User: What is the target?

Advisor: A Streptomyces protein of the 2,4'-dihydroxyacetophenone dioxygenase family, possibly just one domain of it.

User: Here is its sequence: MTETTTLDRYFEHNAKLQDIAIHTAKQEWKPFCPGITFKLLRVSAETGAWTVLFHAEAGSGFDRHLHIGAAEYYMVSGRMDIRGGDSGGGFTAVAGDYGYEANSMLHDWTNFPDETVFFFVCQGPLGFLDENEKITAILDWEGVQAMYDKPAEVAASA

And the starting 94-residue minibinder: RRRSRIFRLFSPERGERLQRRHEEIVARRARGEDPEEVEEEAAELALEFFEAVMEENPGLTESQAISLAQALFRGLIPPRKFMALLEVIRERRR

Modelled complex:
């Protein structure tokens, strides 16, 4: 009976909005997906945004996904190959590059040929799709927070 | 590409109706028409959208449905007013 509900978390979060600053060198890298870890910088229940640093092993990547919220990235190191999906074409980002990933853009894949670190902010959830382009899963700010709060034990591939 | 993938979360008829209403609100906002009325209509649609997501997608959580609505109505409903809408949702689901 005393568990915090999703809605209670929204109101608690927004009651304490304030400036923050983080020494990211002191944070742990937590699992995001195979070969990729992240540091959580901020979530916003107010807007649905979530902001992270990603670390990707060489040869890793992200599966097909839909940007329900627009995203921005800044490359700290390494190399990221992005297939544009809906618009076709591709883009390769290296250290110092900035990119904007438009709202409603479907990316077929993202690949990291080299060990890569980048800053990433998403202004809403990511959608994951089946082969018929049906949304089958959503990753939102609360999900990202939950992933980061998970104990640092070796988990079976989910 | 004619239909937004977000509205494919619903039956075809409901998805098309909700998308059409959303497009109308966006267009009125872009033209600066009746800003208070447009904001009220957006809030009503956001509530209907949330309820439709939960009804037709039992595998999605409340948080996920809220996040979808936040993204879809960004720029139409100020964040603080969207939080007030969440209070209405909380009262309804008690």

Where does it sit?

Advisor: Across the target's N-terminal helix (L7, Y10, F11), the A45–T47 loop, I68 and the stretch from E133 to E142. All structures here, and all verdicts on binding, are computed rather than measured. Each candidate carries swaps in the binder and is compared with the template, the best design so far.

User: Would I regret ordering S63F with Q70V?

Advisor: Probably; predicted binding is far worse. In the template's fourth helix, S63 hydrogen-bonds to the target's D140 and E142, and Q70 to the target backbone at A45 and E46. Neither hydrophobic replacement can make those bonds, which may be why no reliable complex emerges.

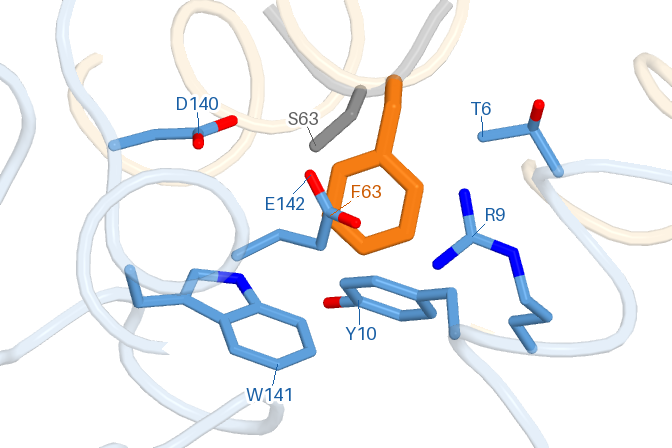
S63F near the target's D140, W141 and E142, with the old side chain gray, the new one orange and target residues blue. The close-ups each come from a single predicted structure, whose polar contacts are dashed; the text follows the consensus of the predictions, so the two can differ.

User: Suppose I introduce Q64E, A71L and R74S. What happens?

Advisor: Predicted binding drops sharply. The binder's Q64 hydrogen-bonds to the backbone of target I138, A71 rests against target I68, and R74 reaches the target backbone at T47 and Q123. The candidate has no dependable placement; lost bonds or crowding could be responsible.

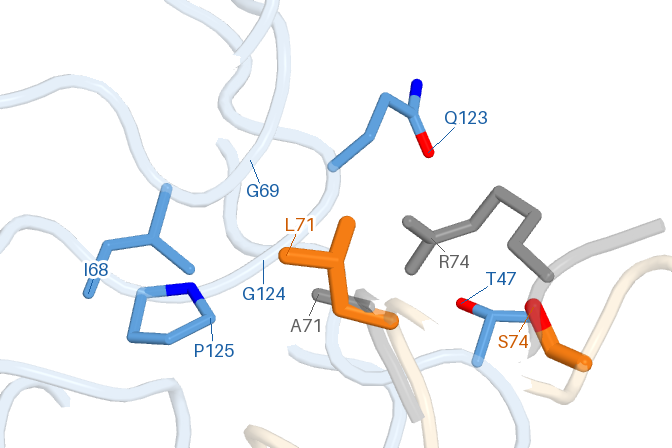
A71L and R74S near the target's T47, I68 and Q123.

User: How does R8L with M54K stack up against the template?

Advisor: Ahead in predicted binding, so it becomes the template. In the binder's first helix, leucine gives up R8's salt bridge to target E133, and position 54 has no stable target contact either way. Binder R94 gains a salt bridge with target D8, but the contacts don't clearly explain the improvement.

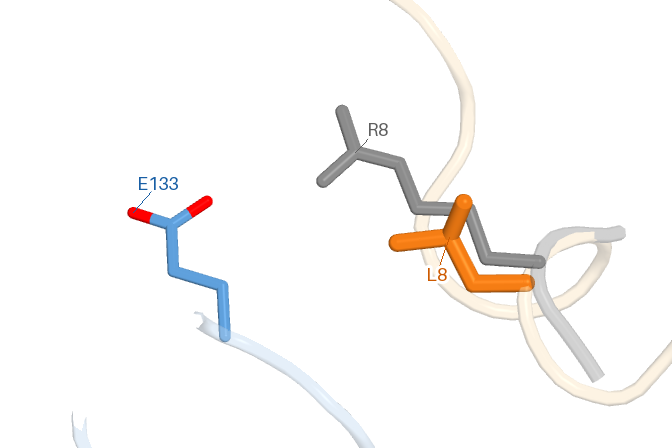
R8L beside the target's E133.

User: Do L8R, L9I and N57R together gain affinity?

Advisor: No, predicted affinity falls steeply. In the template, L8 grazes target E133, L9 lies against target I135, and the loop residue N57 has no regular partner. Branched isoleucine might fit position 9 poorly, but without a credible complex the cause stays open.

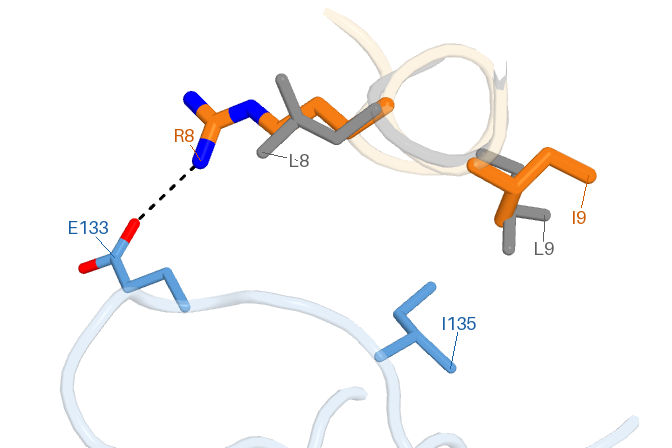
L8R and L9I near the target's E133 and I135.

User: Would I regret L8R, N57R and L68F?

Advisor: No, predicted binding improves, and this becomes the template. The restored R8 forms a salt bridge with target E133 and pairs backbone to backbone with target I135, whose backbone also accepts a hydrogen bond from binder R57. Binder F68 touches the target's I68, I135 and I138, where leucine reached only I68. The ring plausibly covers this hydrophobic patch better, though no swap can take sole credit.

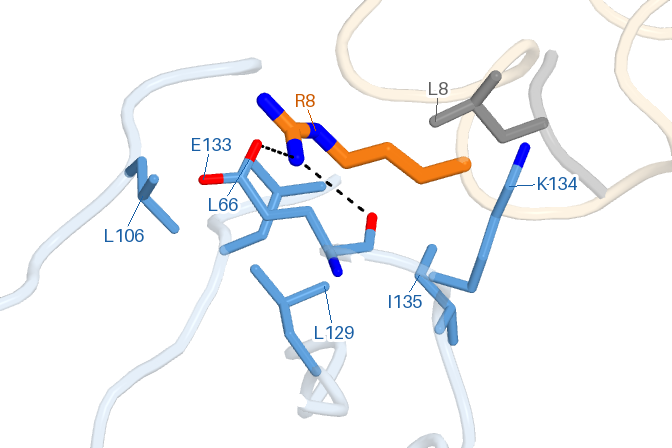
L8R among the target's L66, E133, K134 and I135.

User: What happens if I add L60K, E62D and M83R?

Advisor: Predicted binding decreases greatly. Binder L60 leans on target I138, E62 on target T6 and L7, and M83, in the fifth helix, on target Y10 and F11. No convincing complex forms, perhaps because two new charges land on hydrophobic surface.

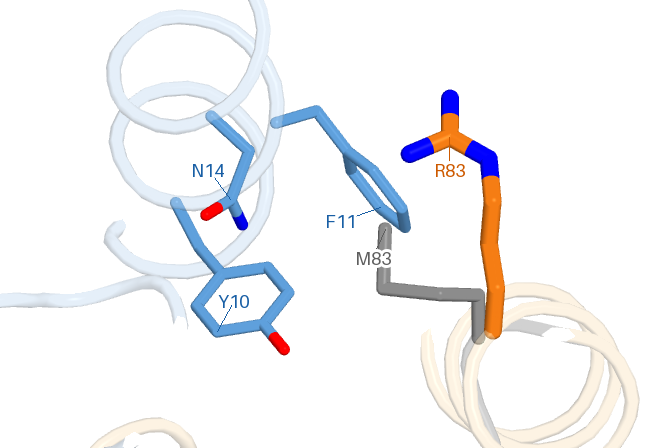
M83R, laid onto the earlier design's pose, near the target's Y10, F11 and N14.

User: How does Q64E with Q70F compare?

Advisor: Far behind in predicted binding. The template's Q64 bonds to the backbone of target I138, and Q70 to that of target A45, E46 and G48. Neither glutamate nor phenylalanine normally donates a side-chain hydrogen bond, a possible reason this candidate finds no reliable position.

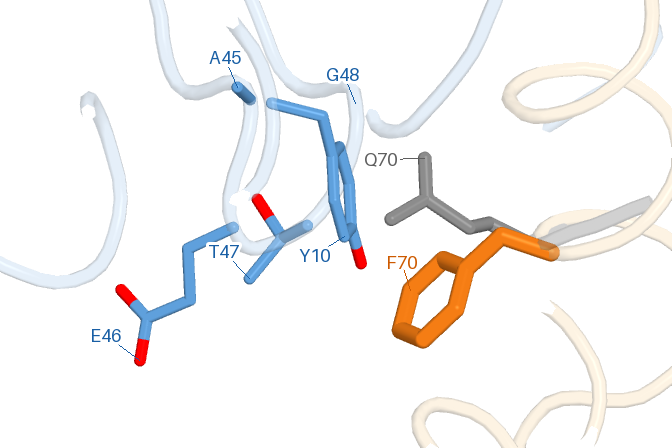
Q70F, laid onto the earlier design's pose, by the target's A45–G48 segment.

User: Is R57L with Q70R a gain in affinity?

Advisor: No, it is a large predicted loss. Leucine abandons R57's bond to target I135. Binder R70 still bonds to target A45 and E46 but misses G48, and the binder shifts on the site. Donating hydrogen bonds may not be enough at position 70, although either swap could be responsible.

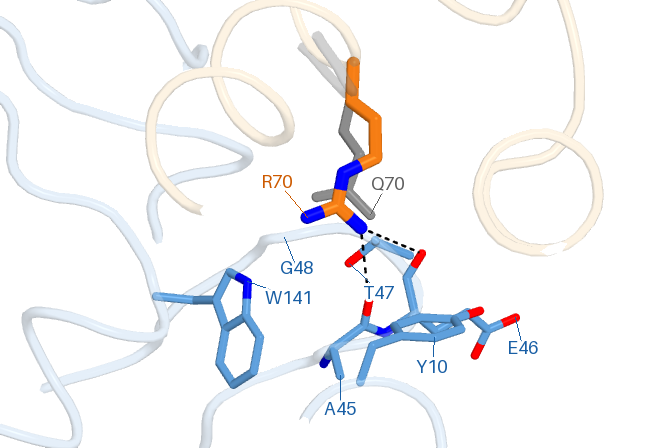
Q70R beside the target's A45, E46, T47 and G48.

User: Is F7E something I'd regret?

Advisor: No, predicted binding improves, making it the template. Binder position 7, in the first helix, keeps its backbone hydrogen bond to target K134. Binder R3 gains a bond to the backbone of target N132, while nearing K134's like charge. Glutamate may suit this positively charged neighborhood, though it makes no salt bridge with the target.

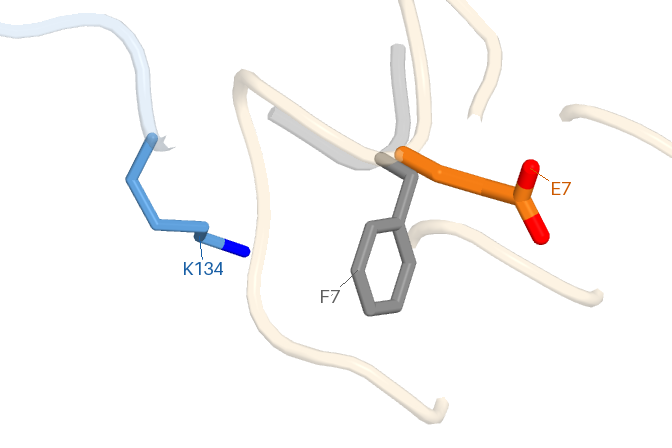
F7E beside the target's K134.

User: Say I introduce L60Y, Q64A and Q70N. What happens?

Advisor: Predicted binding falls a long way. The template's L60 and Q64 both touch target I138; tyrosine adds bulk there, and alanine removes a hydrogen-bonding amide. Asparagine keeps Q70's amide but may be too short to reach the target's A45–G48 backbone. With no trustworthy complex, these remain guesses.

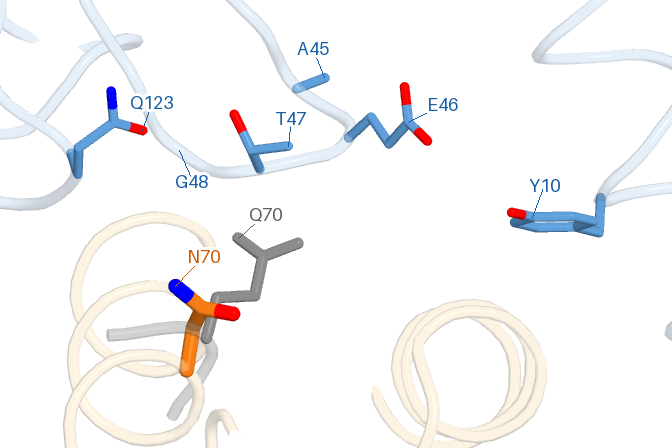
Q70N near the target's A45, E46, T47 and G48.

User: How does S63R with F68M stack up?

Advisor: Far behind, by prediction. Binder R63 makes a salt bridge with target E142 but loses serine's bond to target D140. Binder M68 no longer reaches target I135, and the binder's L60 contact and Q64 bond with target I138 disappear. The new ion pair apparently cannot offset the looser fit.

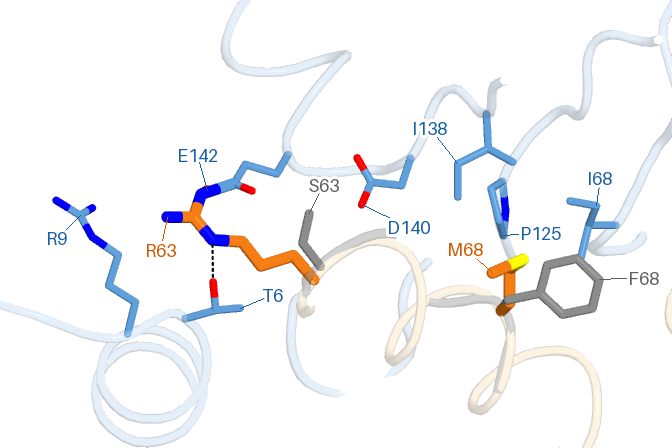
S63R and F68M near the target's I68, I138, D140 and E142.

User: Does R8E with I66F raise affinity?

Advisor: No, predicted affinity is lower. Binder E8 keeps the backbone pairing with target I135, but like charges now meet at target E133 in place of a salt bridge. Binder F66 touches target T6, whereas isoleucine sat against target L7. Repulsion and displaced packing could both contribute.

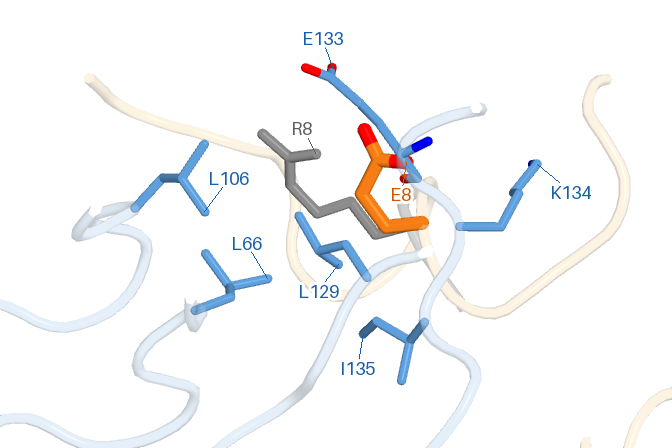
R8E among the target's L66, E133, K134 and I135.

User: Would I regret R2S with A71F?

Advisor: Probably; predicted binding is much worse. Binder R2 only brushes target S104 and M105, and serine makes no lasting contact. Binder F71 meets target G69 and N103 instead of alanine's partner, I68, while the neighboring Q70 loses its bond to target G48. That suggests little room at position 71.

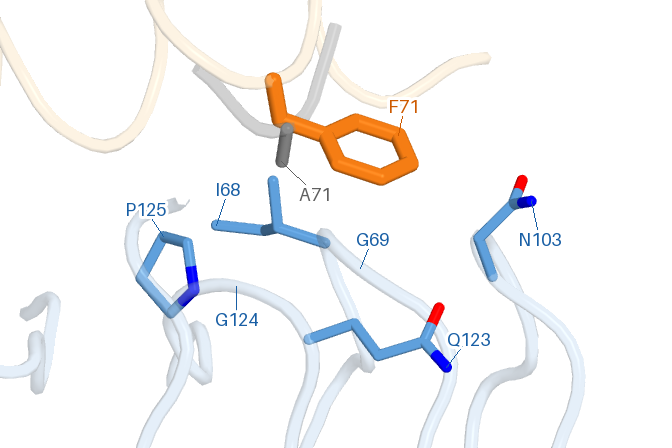
A71F near the target's I68, G69 and N103.

User: What happens with F68W alone?

Advisor: Predicted binding decreases sharply. Tryptophan touches the same three target isoleucines as phenylalanine, but backbone bonds from binder E7 to target K134 and from binder R8 to target I135 vanish. The larger ring seems to push the first helix out of place.

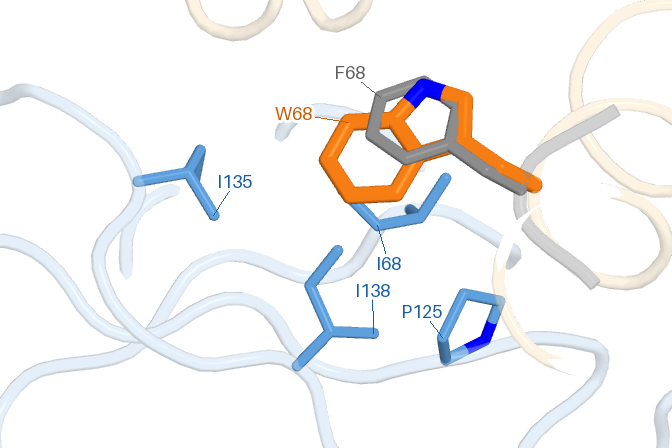
F68W against the target's I68, P125, I135 and I138.

User: How does S11D with M83A compare?

Advisor: Ahead in predicted binding, so both swaps join the template. Binder loop position 11 only skims target K134, before and after. Alanine gives up most of M83's contact with target Y10 and F11, while binder R2 gains a salt bridge to target D86. The methionine appears dispensable, but the source of the gain is unclear.

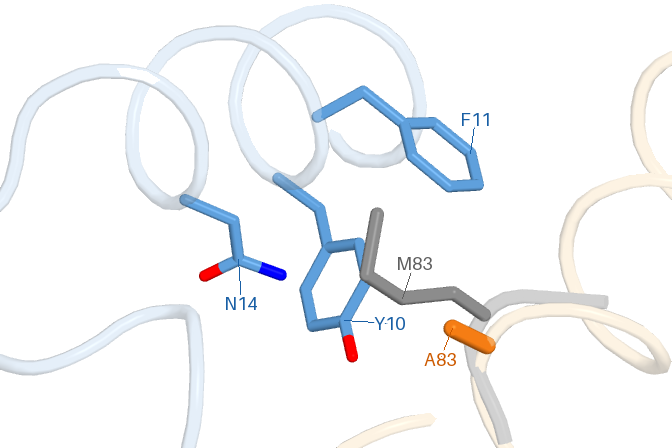
M83A near the target's Y10, F11 and N14.

User: Is L9I with L86V an affinity gain?

Advisor: No, predicted affinity drops. Binder I9 only grazes target I135, which leucine pressed against. Binder V86 loses leucine's contacts with target L7 and Y10, and binder R90 leaves target F11. Binder S67 gains a bond to target D140, but both hydrophobic positions seem to benefit from leucine's reach.

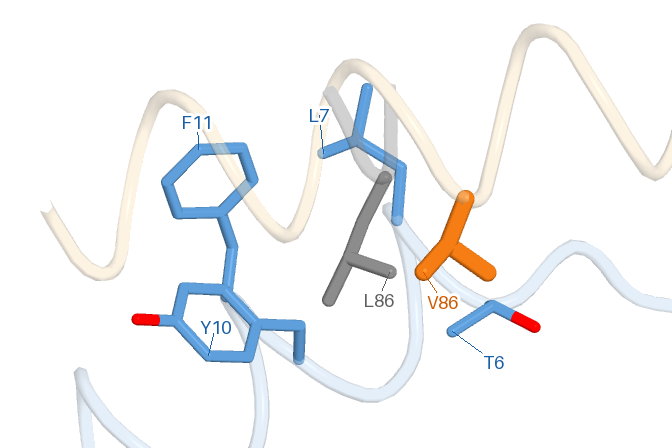
L86V near the target's L7, Y10 and F11.

User: Which design comes out best overall?

Advisor: The one carrying F7E, S11D, M54K, N57R, L68F and M83A, with R8 restored. It is predicted to bind far better than the start, with a confidently modelled interface.

Its sequence: RRRSRIERLFDPERGERLQRRHEEIVARRARGEDPEEVEEEAAELALEFFEAVKEERPGLTESQAISFAQALFRGLIPPRKFAALLEVIRERRR

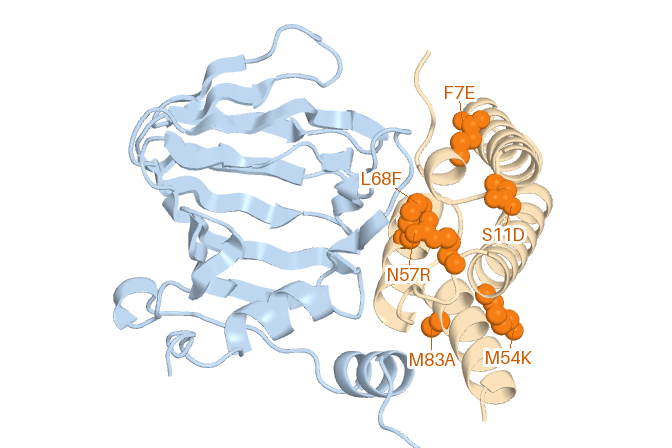
The final complex, with the target pale blue, the binder pale orange and side chains that differ from the start as orange spheres.

User: So what does this target want from a binder?

Advisor: The predictions favor well-sized hydrophobic side chains surrounded by hydrogen bonds, many to the target's backbone. Binder F68 covers the target's I68, I135 and I138, flanked by leucines at binder positions 9 and 60. Binder I66 and L86 lie on the target's N-terminal helix, and a small A71 fits against target I68.

Among the binder's polar residues, they favor serine at 63 for target D140 and E142, glutamines at 64 and 70 and arginines at 57 and 74 for the target backbone, and arginine at 8 for target E133. Glutamate beats phenylalanine at binder position 7.

They disfavor tryptophan at binder position 68 and, less certainly because those swaps come in groups, bulk at 63 or 71, an acid at 8, isoleucine at 9, valine at 86 and replacing either glutamine.